# Designing a minibinder for a Chitinophaga AhpD family protein

The target is an AhpD family alkylhydroperoxidase from Chitinophaga.

Target sequence: MEPRITFKETRKGYLDGLMKLAQHIATGTISNTLQELIKIRASFINSCAPCIDMHIKDAMQNGETIQRITGLNAWEEAPYYTPAERAVLALTDSLTKHCKASDETYANLQEHFTKEEIADITLLIGVINTFNRINAVFRPTPGLYEPAKNKFEQAV

Starting binder: DLEEEFAELLEKFDDEEKDYVGMSMQNQLYREFKDPKDIEIINAIASALFYGDDVDEFVEIFKEHGYDDDILEEVIDILRSR

In silico complex, binder last:
Amino acid sequence: MEPRITFKETRKGYLDGLMKLAQHIATGTISNTLQELIKIRASFINSCAPCIDMHIKDAMQNGETIQRITGLNAWEEAPYYTPAERAVLALTDSLTKHCKASDETYANLQEHFTKEEIADITLLIGVINTFNRINAVFRPTPGLYEPAKNKFEQAV
Amino acid sequence: DLEEEFAELLEKFDDEEKDYVGMSMQNQLYREFKDPKDIEIINAIASALFYGDDVDEFVEIFKEHGYDDDILEEVIDILRSR
């Protein structure tokens, strides 16, 4: 299957705004583990095959387990997530499915995160949803993403 | 020369592969390089991959940043691993 559109076929600078948003999040305090949970969960909800493949590969390289990844499809019942992670998954679901955040959802986030962190989590959910939508149209071939080897990998 | 090696490796990738390499750079290198100067370099390299800039534009990016080779080495390692 060939992609419909590659980034070379867009107006130059197409991703510049999204790259700045990703940079802002990456330099913040939200852990890589939590970011990957958000990205995977949103990508599951939106059925984004290339996004699912990419972010699962990144998450596993960062030490994530298959049980926590696959459990995201039933995260409310699965026992693998901390209260902080559950608060974020609830926001991810609510924003992705309905573009809403109840007072209860927000209150649960405040138990674990500062306002600055809640803002960054909210922004990341927007960013991954935007990439999910772009890929729904551009249709890059799923499975071609390869994360780089970590240079701190040890031969043990 | 790392710059020459980078240019040669890029010639083996088509447009879709370059898109994925650019995404890999953002996703992986942002974890390791948090200094704003380093992030600017990563973004410039990823942008060049996304829009198919020629070898001369890559050379200009490296000259303008005047930076150590650590980031370029990581980029080359990404390219070699494919």

All structures and outcomes here are computed rather than measured, so read every effect on binding as a prediction.

## Helix 2 and the two ends of the target chain

Round 1 is D19Y+E57Q: predicted binding goes down. On binder helix 2, D19 lies against target F7 and hydrogen-bonds to its backbone. Tyrosine keeps the packing but gives up the bond, and binder D15, E16 and Y20 each lose some packing too. That probably outweighs the contacts gained by binder M23 and S47. Binder position 57 only grazes target K12 either way.

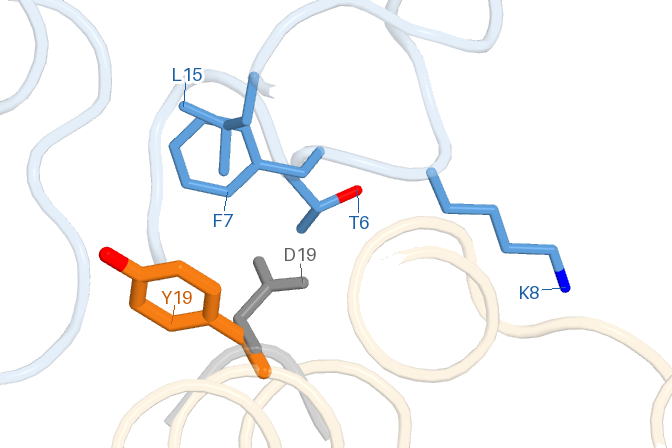
D19Y beside target F7 and K8, with the old side chain in gray, the new one in orange and target residues in blue. Throughout, dashed lines are the polar contacts of just the one model drawn; the text follows the consensus of the predictions, so the two can differ.

In round 2, D15R+E16P+Y20S is very harmful to predicted binding. In the parent sequence, D15 forms a salt bridge with target K8, E16 hydrogen-bonds to target T141, and Y20 sits among target M54, P140, L144 and Y145. The variant cannot be placed reliably, so its contacts are unknown. Charge reversal, a proline within a helix and loss of an aromatic ring are all plausible causes.

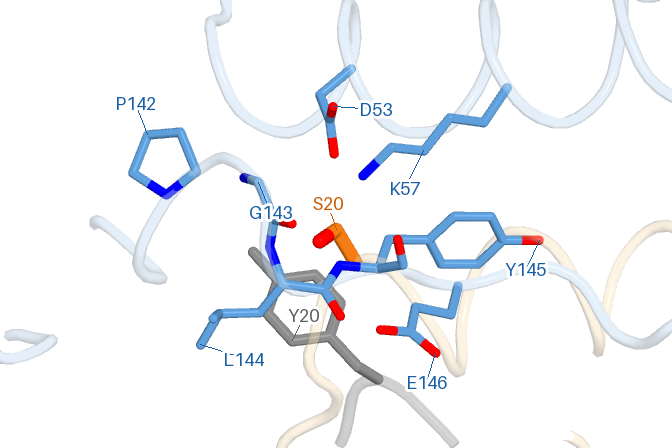
Y20S near target L144 and Y145, with the variant overlaid on the parent's pose.

Following E16D+D19E+E74Q in round 3, the binder is predicted to bind much more weakly. Binder E16 hydrogen-bonds to both the side chain and backbone of target T141. Aspartate, one carbon shorter, keeps only the packing against target P3, which suggests that reach matters as well as charge. Binder E19 retains the backbone bond to target F7, while Q74 loses the salt bridge to target K151.

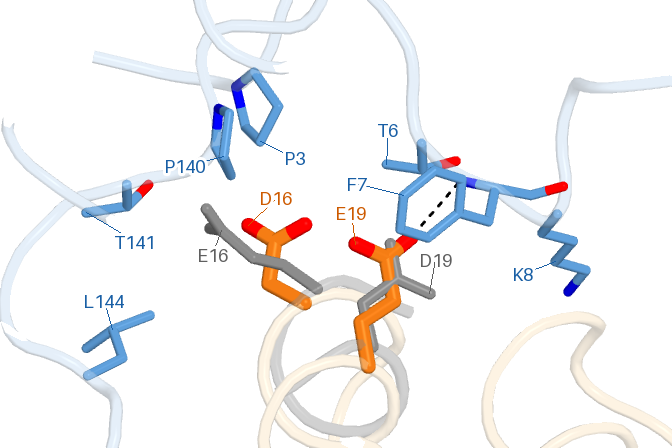
E16D and D19E with target P3, F7 and T141.

Taken as a whole, the V21I+Q28S+Y67N variant of round 4 is expected to bind more tightly than the parent sequence. Binder Q28 hydrogen-bonds to target D58 and Q61 and rests against target P147 and A148, whereas serine keeps only the A148 contact. Binder positions 21 and 67 have no lasting contact before or after, and binder R82 shifts its backbone bond from target L144 to E146. The contacts do not explain the gain. All three mutations carry forward.

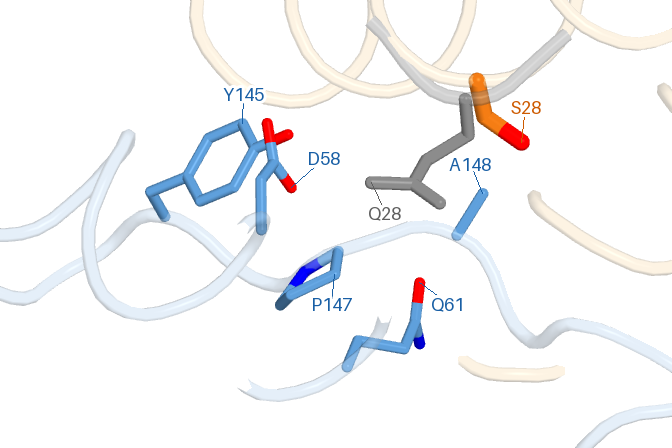
Q28S with target D58, Q61, P147 and A148.

With S24A+A46L in round 5, the complex is predicted to form more readily. Binder A24 still touches target Y145 but lacks serine's bonds to the backbone of target E146 and A148. On binder helix 3, L46 reaches target M19, where alanine makes no steady contact, and binder F50 regains its own contact with that methionine. Better hydrophobic cover may be the reason, though alanine's preference for helices could also help. Both mutations join the parent sequence.

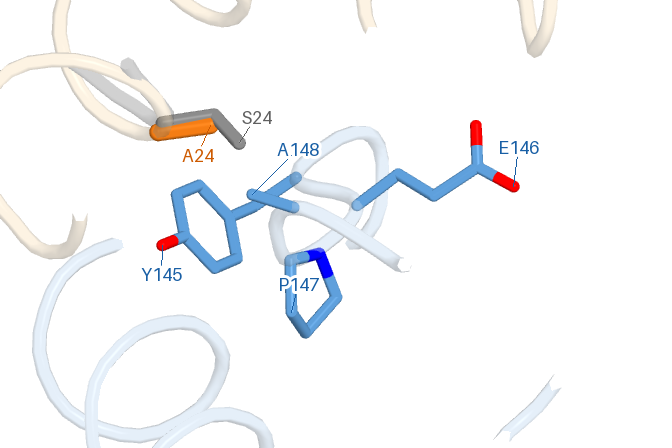
S24A alongside target Y145, E146, P147 and A148.

## Helix 3 and the middle of helix 2

Round 6 brings S47H+I78V: predicted binding stays about level. Binder S47 only brushes target K12, while histidine hydrogen-bonds to target D16. Binder V78 meets target A148 just as isoleucine does. The new bond may earn little because it replaces bonds to water, and the parent sequence is kept.

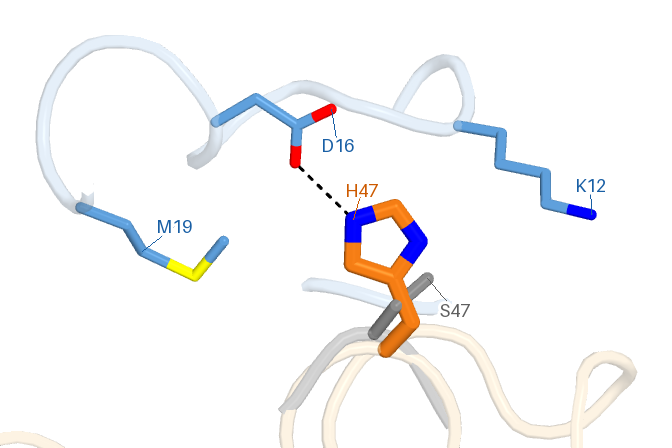
S47H near target K12, D16 and M19.

For modelled binding, round 7's F50Y+Y51A+R82Y is harmful. Binder Y50 preserves phenylalanine's packing against target F7, L15 and M19. Binder Y51, however, lies over target K12 and G13 and hydrogen-bonds to target D16 and the backbone of target Y14 and L15, and alanine loses nearly all of this. That is the likeliest cost, although binder Y82 also gives up a salt bridge to target E146.

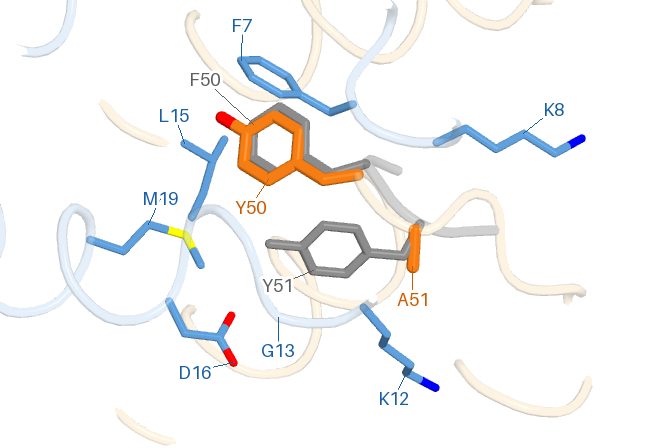
F50Y and Y51A with target F7, K12, G13, L15 and D16.

After M23Y+N27W+L46N in round 8, the binder is expected to hold the target far more weakly. Binder Y23 keeps methionine's contacts with target F7, M54 and F131 and adds target Y145. Binder W27 loses asparagine's hydrogen bonds to target D58 and Y145 and makes only glancing contact despite its size, while N46 scarcely reaches target M19. The polar site and the hydrophobic site each seem to receive unsuitable chemistry.

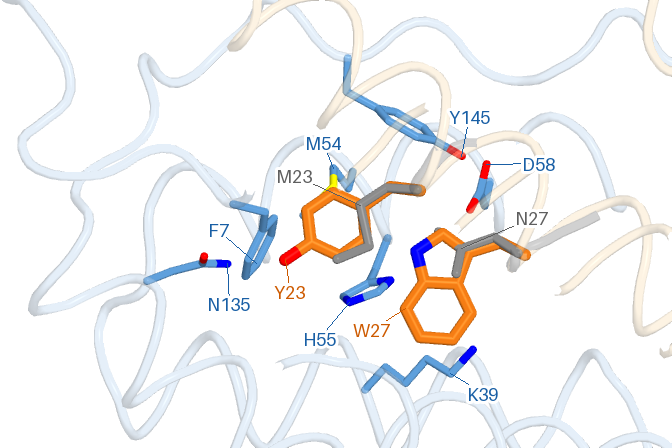
M23Y and N27W among target F7, M54, D58 and Y145.

The Y20N+G22A+R82Q variant of round 9 is predicted to bind less tightly than the parent sequence. Binder N20 touches only target Y145, losing tyrosine's broad packing and its bond to the backbone of target T141. Binder Q82 lets go of target E146, and position 22 makes no steady contact as either residue. Either loss could account for the result.

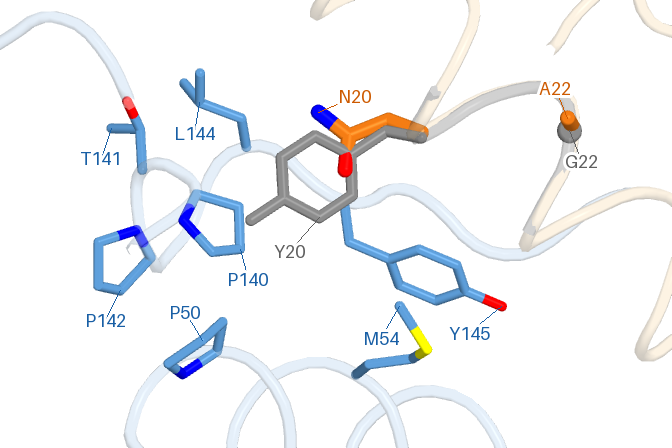
Y20N and G22A with target M54, P140, T141, L144 and Y145.

## The polar rim around helix 3

With N43D+S47H in round 10, the modelled complex forms about as readily as before. Binder D43 keeps the hydrogen bond to target Q23 and adds a salt bridge to target K20 and packing against target M19. Binder H47 again bonds to target D16. The cost of stripping water from these polar groups may cancel the gain, and neither mutation is kept.

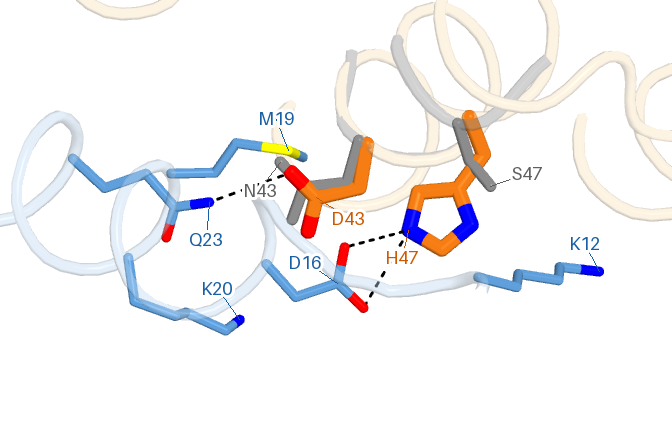
N43D and S47H facing target D16, M19, K20 and Q23.

Round 11 tests D15S+Y51N: predicted binding drops. Binder S15 still touches target T6 but loses the salt bridge to target K8. Binder N51 merely skims target K8, K12 and G13, with none of tyrosine's hydrogen bonds. Together with round 7, this suggests that position 51 needs tyrosine's reach, though neither round isolates it.

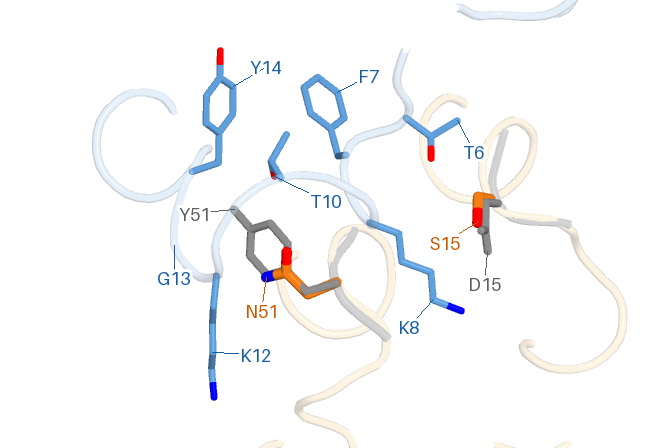
Y51N and D15S with target T6, K8, K12 and G13.

In round 12, E32K+N43D+R82N is detrimental to computed binding. Binder position 32 has no lasting target contact either way. Binder N82 hardly reaches target E146, which arginine holds through packing, a backbone bond and a salt bridge. This time binder D43 only grazes target Q23, and F50 loses target M19. Since N43D is tolerated in round 10, R82N is a reasonable suspect, but the charge reversal at 32 could also contribute.

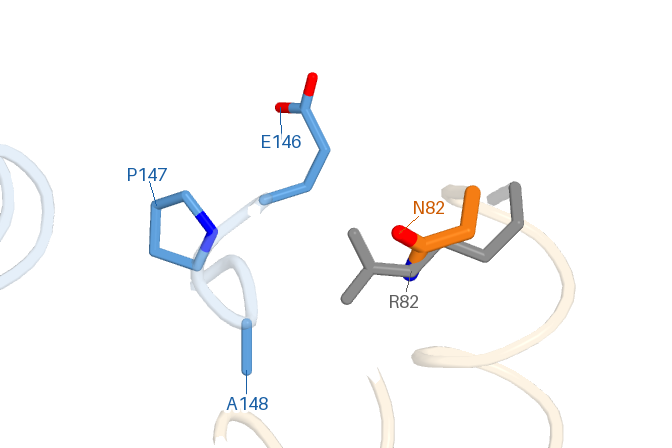
R82N next to target E146, P147 and A148.

Following I39M+S47H in round 13, the binder is predicted to bind about as strongly as before. Binder M39 rests on target Q23 as isoleucine does, and H47 once more bonds to target D16. That bond has now appeared alongside three different mutations without a clear benefit. The parent sequence stays as it is.

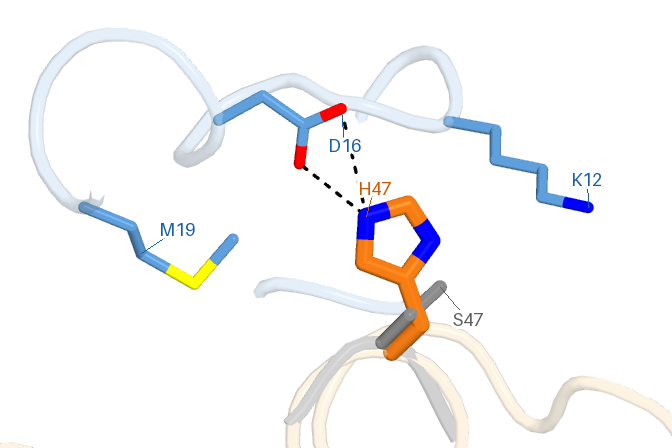
S47H and the neighboring target residues K12, D16 and M19.

## The helix faces and their flanking loops

Round 14's E16R+Q26E+E74G variant is expected to bind less tightly than the parent sequence. Binder R16 packs against target P3 and L144 but makes neither of glutamate's bonds to target T141, echoing the loss in round 3. Binder G74 gives up a hydrogen bond to target N150 and may loosen helix 5. Firmer contact between binder E26 and target M19 apparently does not compensate.

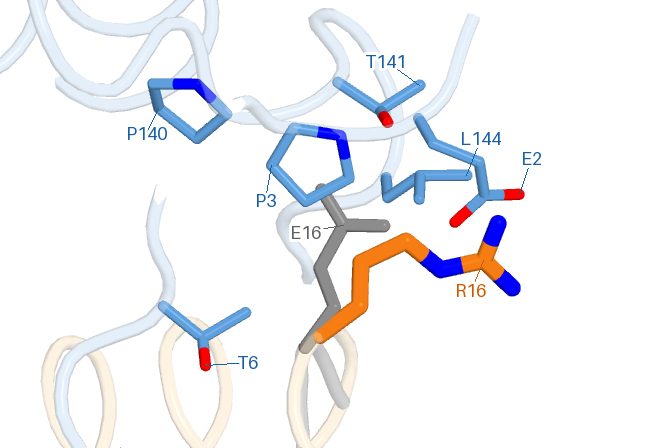
E16R with target P3, T141 and L144.

With Y30F+K34I+D53Y in round 15, the complex is predicted to form far less readily. In the parent sequence, Y30 hydrogen-bonds to target Q23, K34 leans on target T27, and D53 pairs with target K12. No dependable pose emerges for the variant. Removing the hydroxyl at 30 and the charge at 53 could both matter, but there are no new contacts to check this against.

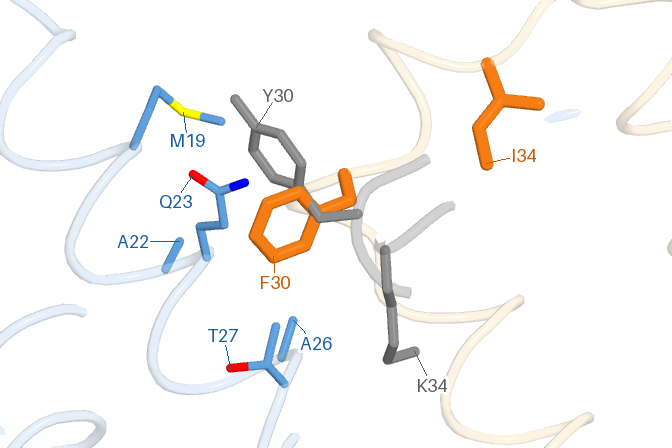
Y30F and K34I near target Q23, A26 and T27.

Round 16 is K34H+F50D: modelled binding falls. Binder H34 keeps the contact with target T27. Binder D50 retains the main-chain bond to target K8 and still touches target F7, but loses target L15 and M19. Replacing a ring with a small charged group on this hydrophobic patch is the probable cause.

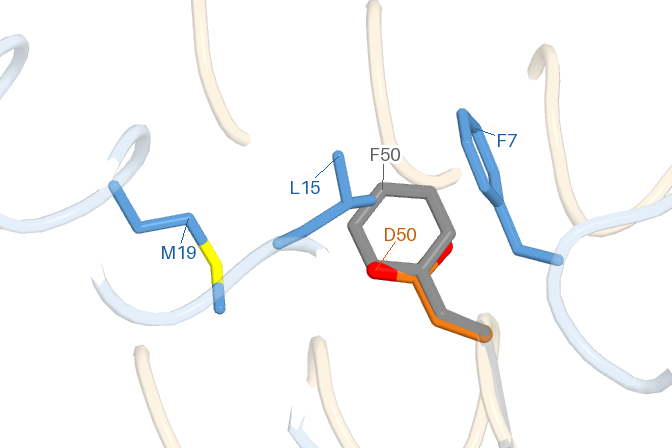
F50D beside target F7, L15 and M19.

For predicted binding, round 17's Y20L+A24H+N27M is harmful. Binder L20 contacts only target L144 and loses the backbone bond to target T141. Binder M27 trades the hydrogen bonds to target D58 and Y145 for packing against target M54, H55 and Y145. Binder H24 adds bonds to target Y145 and the backbone of target A148, but these seem too little to offset the changes at 20 and 27.

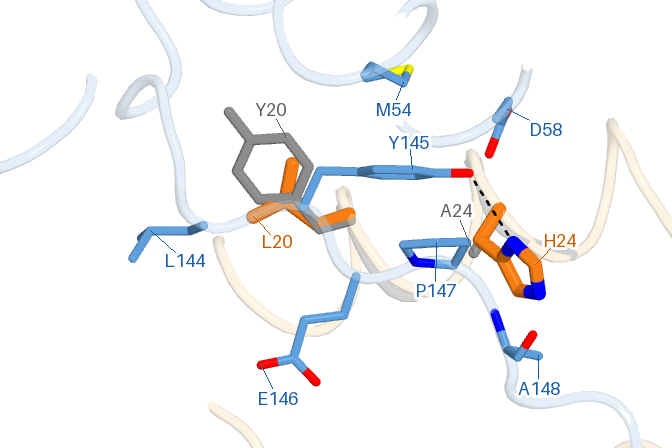
Y20L and A24H with target M54, L144, Y145 and A148.

## The whole interface

The best design overall comes from round 5. It carries V21I+S24A+Q28S+A46L+Y67N, has a confidently modelled interface and is predicted to bind better than the starting binder.

Final binder: DLEEEFAELLEKFDDEEKDYIGMAMQNSLYREFKDPKDIEIINAILSALFYGDDVDEFVEIFKEHGNDDDILEEVIDILRSR

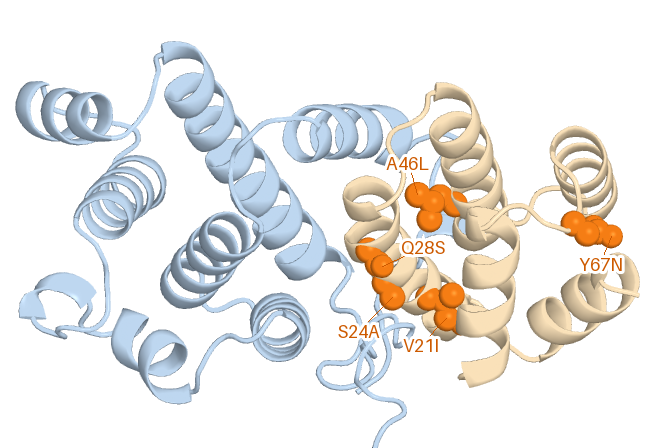
The final complex, with the target in pale blue, the binder in pale orange and side chains that differ from the start as orange spheres.

Every round changes several residues, so the preferences of individual positions are inferences. The predictions favor hydrophobic cover for target F7, L15 and M19, supplied by an aromatic ring at binder position 50 and leucine at 46, with binder M23 against target F7, M54 and F131. They also favor tyrosine at binder positions 20 and 51, where one side chain both packs and hydrogen-bonds to the target's backbone.

Around these, the favored polar residues are binder E16 for target T141, N27 for target D58 and Y145, and R82 for target E146. The best design also keeps the acidic D15 and D53 opposite target K8 and K12, and has small side chains at 24 and 28. Binder positions 39, 47 and 78 tolerate the substitutions tried.

The predictions argue against shrinking either tyrosine, putting polar groups at 46 or 50, making 27 hydrophobic, or shortening or reversing the charged side chains at 15, 16 and 82. Extra polar contacts at the rim bring no clear predicted gain.